# Side-chain substitutions in a minibinder for a BolA family protein

The starting design is a 64-residue minibinder that lays two helices across its target, a BolA family transcriptional regulator from an Omnitrophica bacterium.

Target: MLSKDKIEEILYQSINVDRLVIMDDSAKHTGHAESVKSGGGHFAIHIVSDDFIGKTRVQRHKMIYTVLNDYMGQDIHALAIKAQTMAELEQK

Starting design: MAIDKDLDIATIKKMIRYVKPAVAYLEELAKSAPGERTREFLKEDKETLKELKELLEEAKKAAQ

Here is the predicted structure of the unmutated complex.
Amino acid sequence: MLSKDKIEEILYQSINVDRLVIMDDSAKHTGHAESVKSGGGHFAIHIVSDDFIGKTRVQRHKMIYTVLNDYMGQDIHALAIKAQTMAELEQK
Amino acid sequence: MAIDKDLDIATIKKMIRYVKPAVAYLEELAKSAPGERTREFLKEDKETLKELKELLEEAKKAAQ
């Protein structure tokens, strides 16, 4: 079973992360306890890294999907992404 | 060709399959639990989906 702590670990191992917030929203989506064992989790990732400098929005998404490839579609049903550089974070 | 060389048609389609569930989830979350964080994620992921769809159309035209 994939946890947000494992996702965090994988991202830190593969990307030079400056800031990272991962939200596990799986419980907010379902109102049924009986579906607790249903397919994959719902996660939202706000990641700040200067590895994103010079990369388009699509390229940044591709980087994240590549890092998490083994989990996409199985353990991760939905993955929301906000990916920015430190400069972009500071500009607001 | 107007696309990144690492972004062929198959990869673009795969990414669309990943982004669509995120947008759908965020749209539902915006209805049930609205907030600035949800709106920001929704804005970002909807723009990504739009760009992927544009890239897919460009890639299909280039393959003609």

All structures and binding outcomes here are computed, and none is measured.

On the binder's first helix, Met15, Tyr18 and Val19 gather around the target's helical Tyr65. On the second, Phe41 rests against the target's strands, while acidic side chains meet target Arg57, His61 and Lys82. Each variant is made from the best design so far, called the parent, and only an improvement is carried forward.

## 1. Positions 25, 45 and 51

Changing Tyr25 to Phe, Asp45 to Pro and Glu51 to Gln is predicted to weaken binding greatly. Position 25 loses its hydrogen bond to target Asp25, position 45 those to target His61 and the Ile81 backbone, and position 51 its salt bridge to target Arg57. Proline may also strain the second helix.

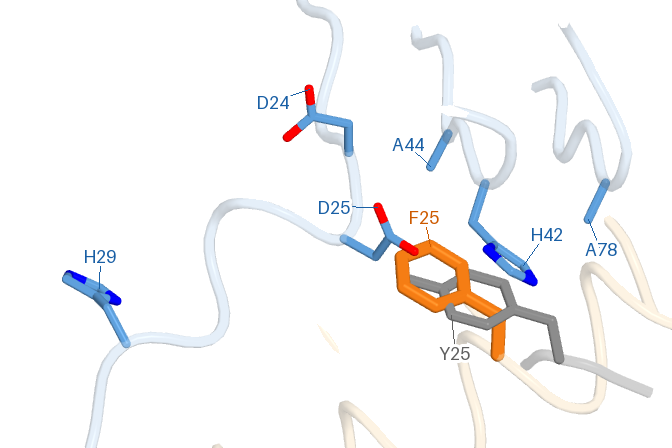
Tyr25 to Phe near target Asp25, His29 and His42, with the old side chain gray, the new orange and target residues blue. Only one of the repeated predictions is pictured each time, with dashes for its possible hydrogen bonds; the text counts only contacts that most of the models share.

## 2. Positions 26 and 44

With Leu26 to Phe and Glu44 to Asp, predicted affinity falls sharply. Phe26 still touches target Ala80, and Asp44 still pairs with target Arg57, though it no longer reaches Lys82. These modest changes do not explain so large a drop.

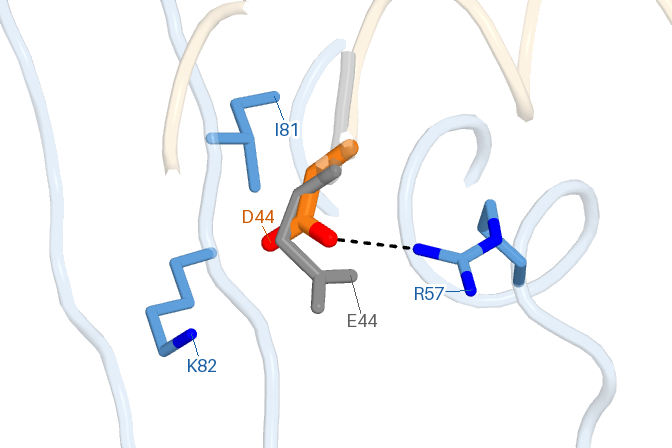
Glu44 to Asp beside target Arg57 and Lys82.

## 3. Positions 19, 41 and 52

Combining Val19 to Tyr, Phe41 to Ile and Leu52 to Met underperforms badly in silico. The binder shifts, Ile41 loses the ring's hold on the strands, and Tyr19 trades target Tyr65 for His61 and Ala80. Removing bulk at one site while adding it elsewhere may spoil the fit.

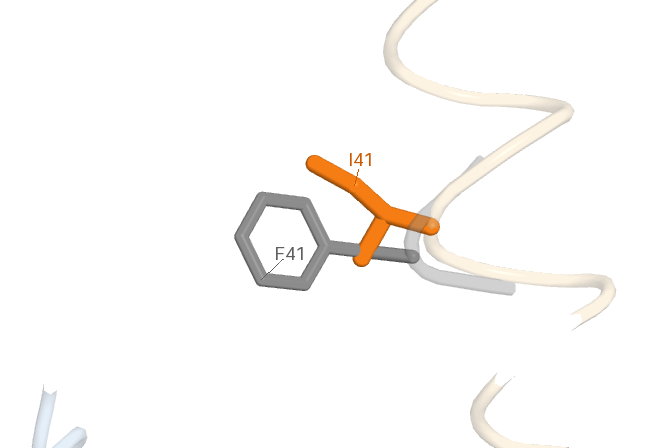
Phe41 to Ile, with the old binder overlaid on the new pose.

## 4. Positions 37, 40 and 44

The variant with Arg37 to Ala, Glu40 to Pro and Glu44 to Gln is far less likely to bind, by the model. Salt bridges to target Lys82 and Arg57 disappear, and Ala37 scarcely reaches target Met23. Lost charge pairing and a helical proline are both plausible causes.

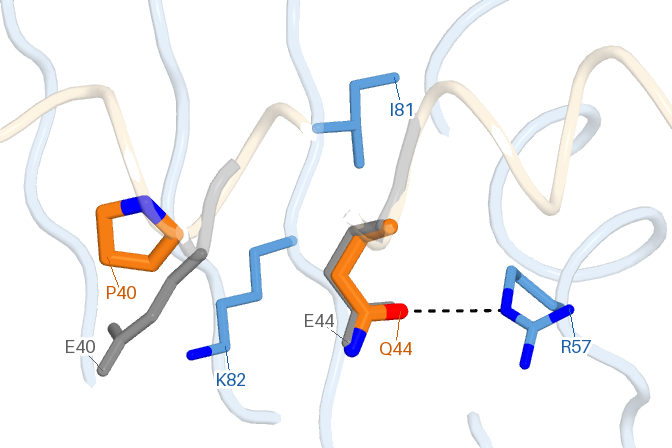
Glu44 to Gln and Glu40 to Pro near target Arg57 and Lys82.

## 5. Positions 29, 41 and 44

Together, Leu29 to Met, Phe41 to Ile and Glu44 to Asp are expected to reduce affinity. Ile41 retains target His46, Ala80 and Lys82 but covers less of the strands than the flat ring does. Asp44 switches its salt bridge from target Arg57 to Lys82.

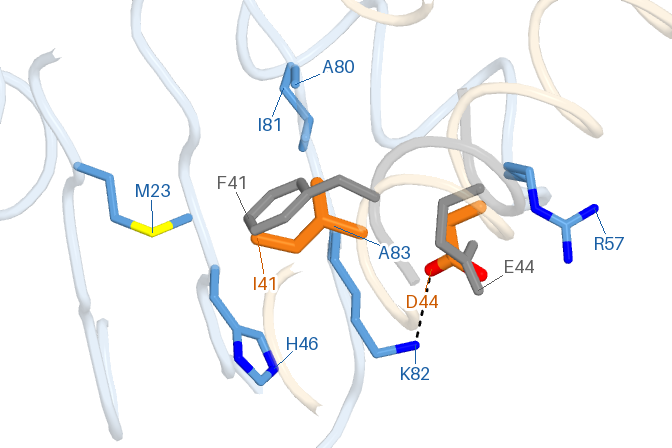
Phe41 to Ile and Glu44 to Asp among target His46, Arg57 and Lys82.

## 6. Positions 25 and 41

After Tyr25 to His and Phe41 to Leu, predicted affinity falls. His25 keeps target His42 but loses the hydrogen bond to Asp25, and Leu41 only grazes the strands. Hydrophobicity alone seems insufficient at position 41.

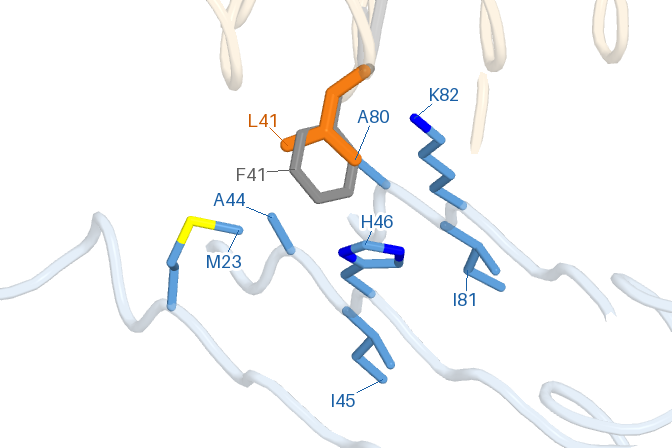
Phe41 to Leu by target Ala44, Ile45 and Ile81.

## 7. Positions 15, 40 and 45

Changing Met15 to Glu, Glu40 to Asp and Asp45 to Phe is expected to reduce affinity severely. The binder moves, Glu15 lacks methionine's contacts with target Val58 and Lys62, and Asp40 leaves target Lys82. Phe45 lies against the strands, but its ring cannot replace the carboxylate's hydrogen bonds.

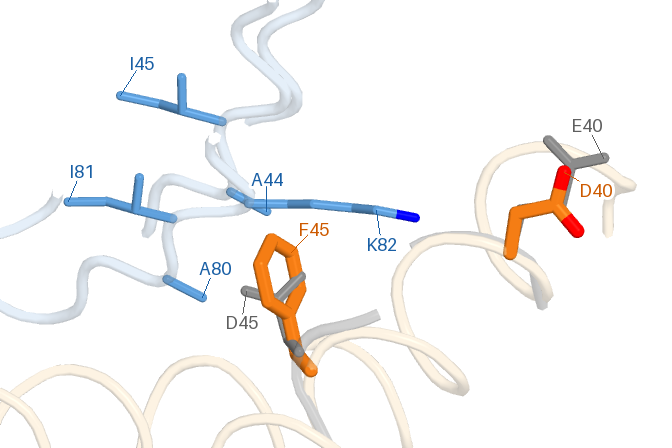
Asp45 to Phe and Glu40 to Asp near target Ile81 and Lys82, with the old binder overlaid on the new pose.

## 8. Positions 37 and 48

Arg37 to Tyr with Thr48 to Asn leaves predicted affinity about level, so the starting design remains the parent. Both preserve existing contacts: Tyr37 touches target Met23, while Asn48 meets target Arg57 and hydrogen-bonds to His61.

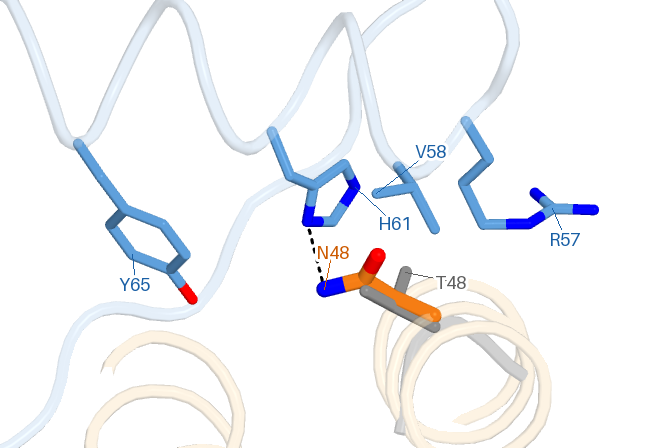
Thr48 to Asn beside target Arg57 and His61.

## 9. Positions 28 and 45

Glu28 to Arg with Asp45 to Glu is predicted to strengthen binding, and this variant becomes the parent. Glu45 keeps the hydrogen bonds to target His61 and the Ile81 backbone, and its longer chain now rests against His61, although binder Thr48 loses its hydrogen bond there. Arg28 only brushes target His42. The contacts point to Glu45, but neither substitution is tested alone.

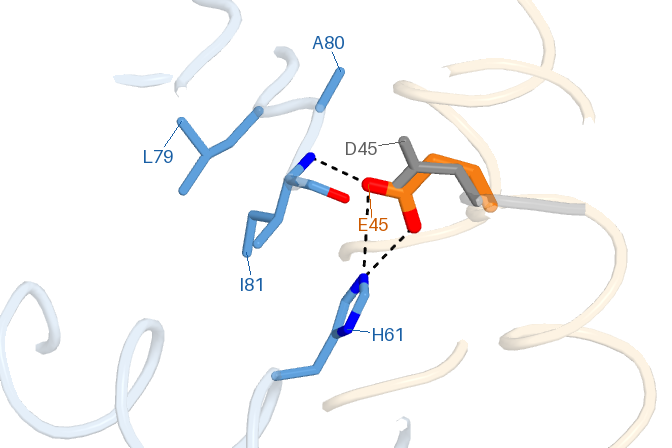
Asp45 to Glu among target His61, Ala80 and Ile81.

## 10. Positions 25, 32 and 48

With Tyr25 to Phe, Ser32 to Arg and Thr48 to Val, predicted affinity rises, and all three pass into the new parent. Phe25 gives up the hydrogen bond to target Asp25 but gains contact with Met23. Arg32 forms a salt bridge with target Asp25, where serine had no lasting partner, perhaps compensating for the missing hydroxyl. Val48 keeps threonine's packing against target Arg57 and His61.

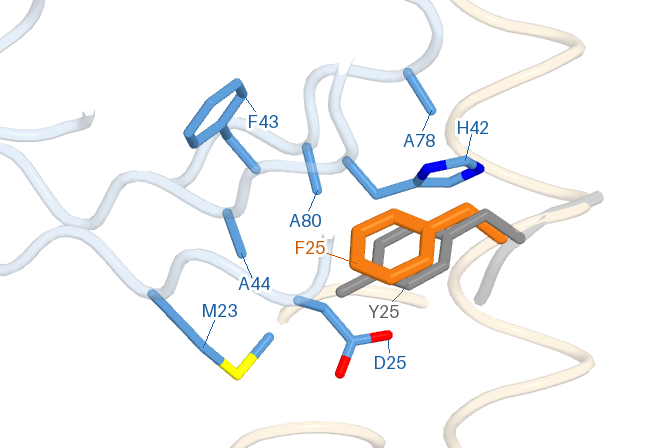
Tyr25 to Phe among target Met23, Asp25, His42 and Ala78.

## 11. Positions 25, 37 and 41

Phe25 to Pro, Arg37 to Glu and Phe41 to Leu make the design much less likely to bind, by the model. Pro25 makes no lasting contact and Leu41 only skims the surface. Removing both rings probably loosens the grip on the strands, and proline may distort the first helix.

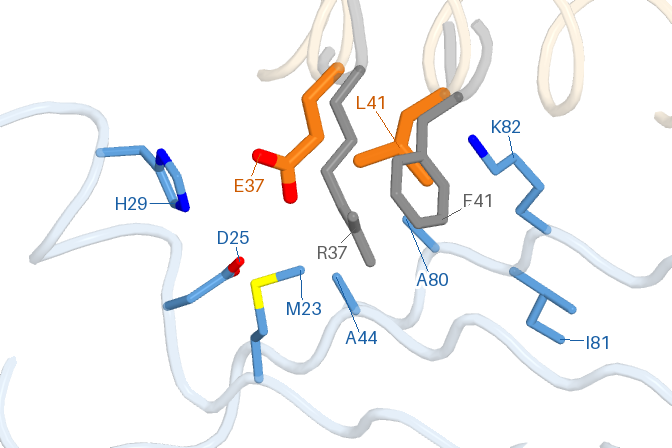
Phe41 to Leu and Arg37 to Glu near target Met23, Ala44 and Ala80.

## 12. Positions 21 and 41

Pro21 to Ala with Phe41 to Tyr roughly matches the parent in silico and is not kept. Tyr41 holds target Ala44, Ile45 and Lys82, a smaller footprint than before, while Ala21 largely releases target Ala78. A different aromatic ring appears tolerable.

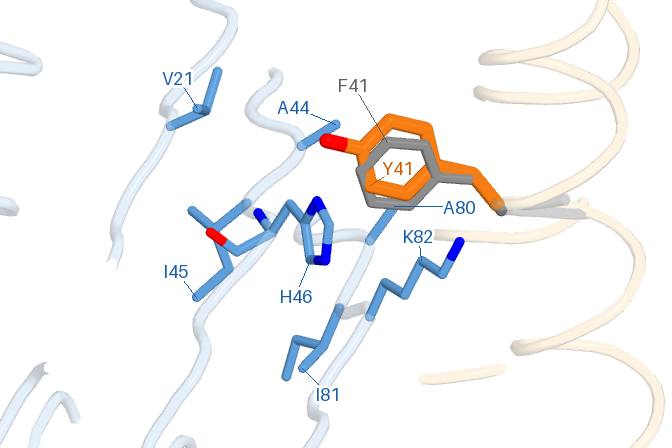
Phe41 to Tyr by target Ala44, Ile45 and Lys82.

## 13. Positions 18, 44 and 51

The combination of Tyr18 to Trp, Glu44 to Trp and Glu51 to Val underperforms in silico. Positions 18 and 51 keep their partners. Trp44 spreads onto target Lys82, Ala83 and Gln84 and hydrogen-bonds to the Ile81 backbone, but forfeits the salt bridge to Arg57. The extra surface may not repay the lost charge.

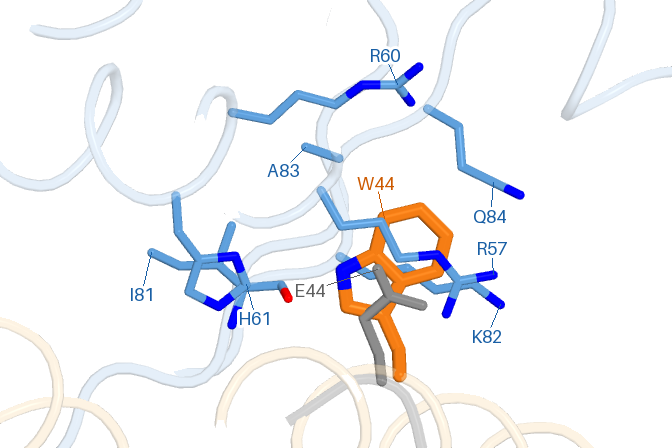
Glu44 to Trp among target Arg57, Lys82 and Gln84.

## 14. Positions 7, 21 and 41

With Leu7 to Ile, Pro21 to Ala and Phe41 to Tyr, predicted affinity is essentially unchanged, and the parent stays. Loop residue 7 moves from target Val58 to Lys62. As the only substitution added to variant 12, Ile7 appears neutral.

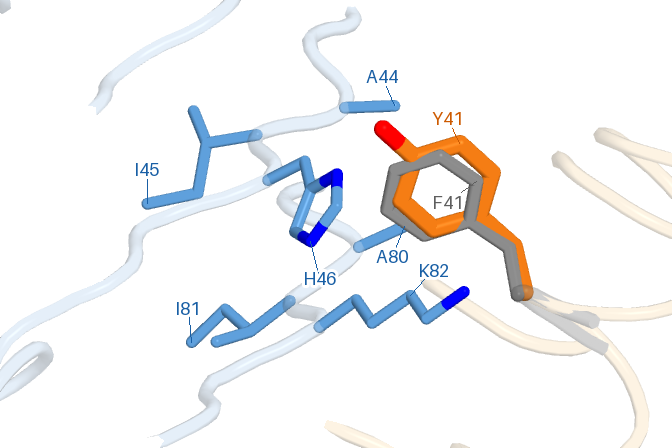
Phe41 to Tyr near target Ala44, Ile45 and Lys82.

## 15. Positions 14, 18 and 41

Changing Lys14 to Tyr, Tyr18 to Ile and Phe41 to Asn is predicted to weaken binding. Ile18 retains target Tyr65 and Met72, but position 14 loses its hydrogen bond to target Asn69. Asn41 exchanges broad packing for a hydrogen bond to the target's Ile81 backbone, probably a poor trade.

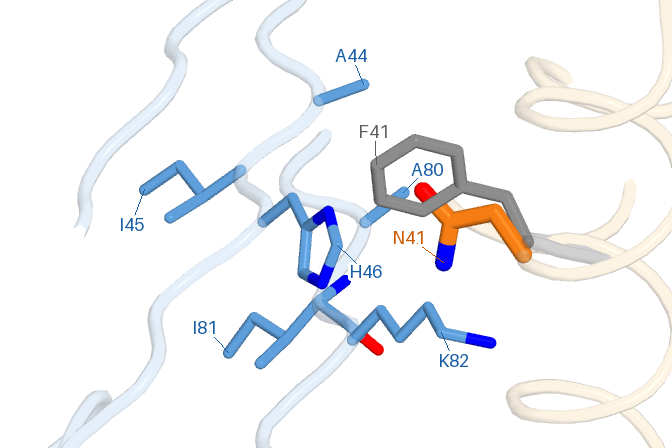
Phe41 to Asn beside target Ala80, Ile81 and Lys82.

## 16. Positions 19 and 52

After Val19 to Ala and Leu52 to Thr, predicted affinity falls steeply. The smaller side chains hardly reach target Tyr65 and Val58, respectively, and binder Glu45 loses target His61. The original hydrophobic pair may seat the binder so that this polar contact can form.

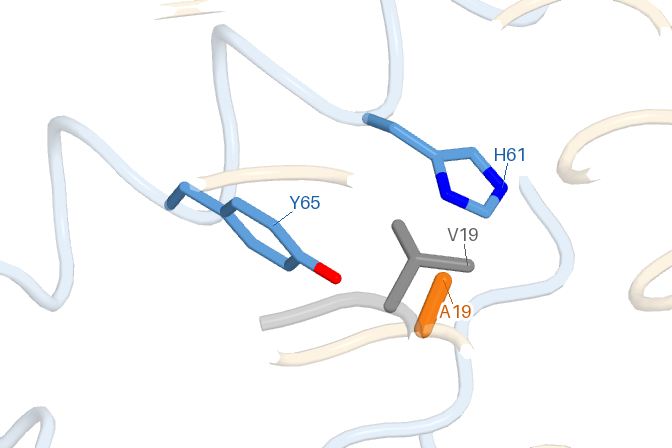
Val19 to Ala near target His61 and Tyr65.

## 17. Positions 14 and 40

Lys14 to Glu with Glu40 to Tyr is expected to reduce affinity. Position 14 loses its hydrogen bond to target Asn69, and position 40 its salt bridge to target Lys82. Either loss could be responsible.

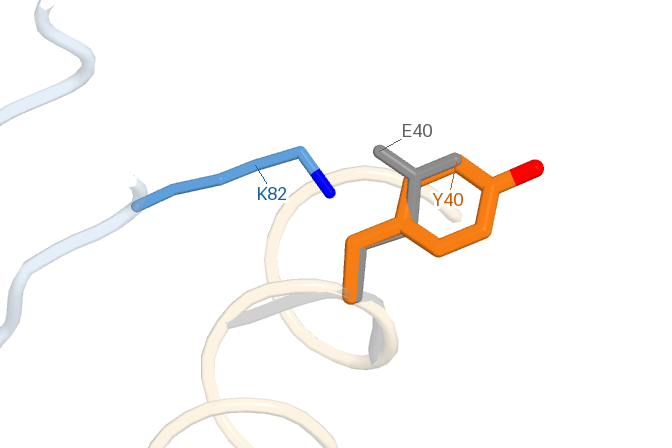
Glu40 to Tyr beside target Lys82.

## 18. Positions 28 and 51

The variant with Arg28 to Thr and Glu51 to Leu is about as likely to bind as the parent, by the model, and is not kept. Position 28 loses only glancing contacts, while Leu51 retains target Val58 and adds Arg57. Both positions seem permissive.

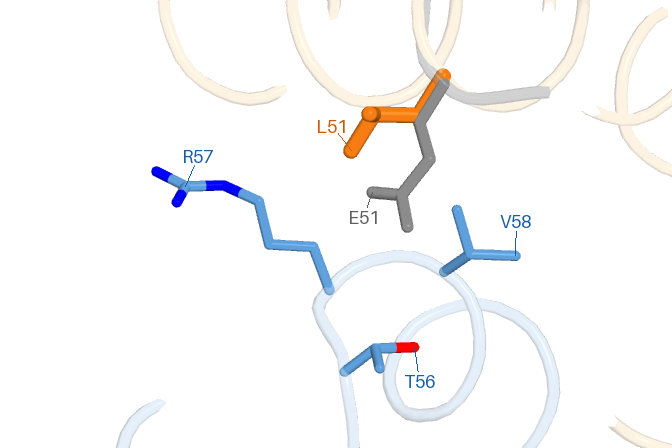
Glu51 to Leu near target Arg57 and Val58.

## What this target wants from a binder

The best design is variant 10, which carries Tyr25 to Phe, Glu28 to Arg, Ser32 to Arg, Asp45 to Glu and Thr48 to Val. It outperforms the start in silico, and its interface is predicted with confidence.

Final design: MAIDKDLDIATIKKMIRYVKPAVAFLERLAKRAPGERTREFLKEEKEVLKELKELLEEAKKAAQ

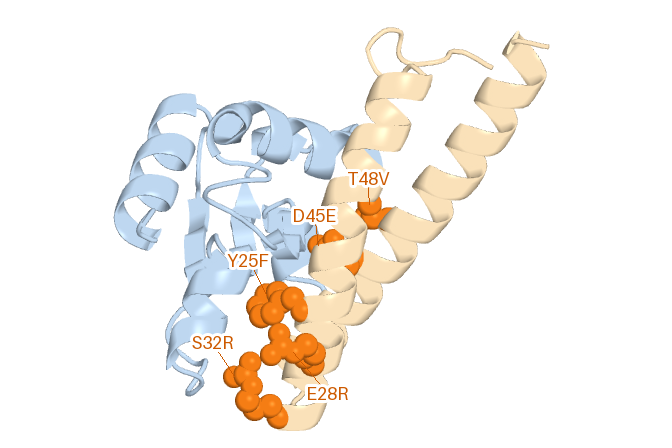
The final complex, with the target pale blue, the binder pale orange and side chains that differ from the start as orange spheres.

Because substitutions come in groups, individual roles are inferred. Over the target's strands, the predictions favor aromatic rings: Phe at binder position 25, and Phe or Tyr at 41. Along the target helix bearing Val58, His61 and Tyr65, they favor hydrophobic packing from binder Met15, Tyr18, Val19, Val48 and Leu52.

Around this core, they favor matched polar partners. Binder Glu45 links target His61 to the Ile81 backbone, and binder Glu40, Glu44, Arg32 and Lys14 meet target Lys82, Arg57, Asp25 and Asn69, respectively.

The predictions argue against new prolines in the helices, nonaromatic residues at 41, shrinking 19 and 52 together, and removing the carboxylates at 40, 44 or 45.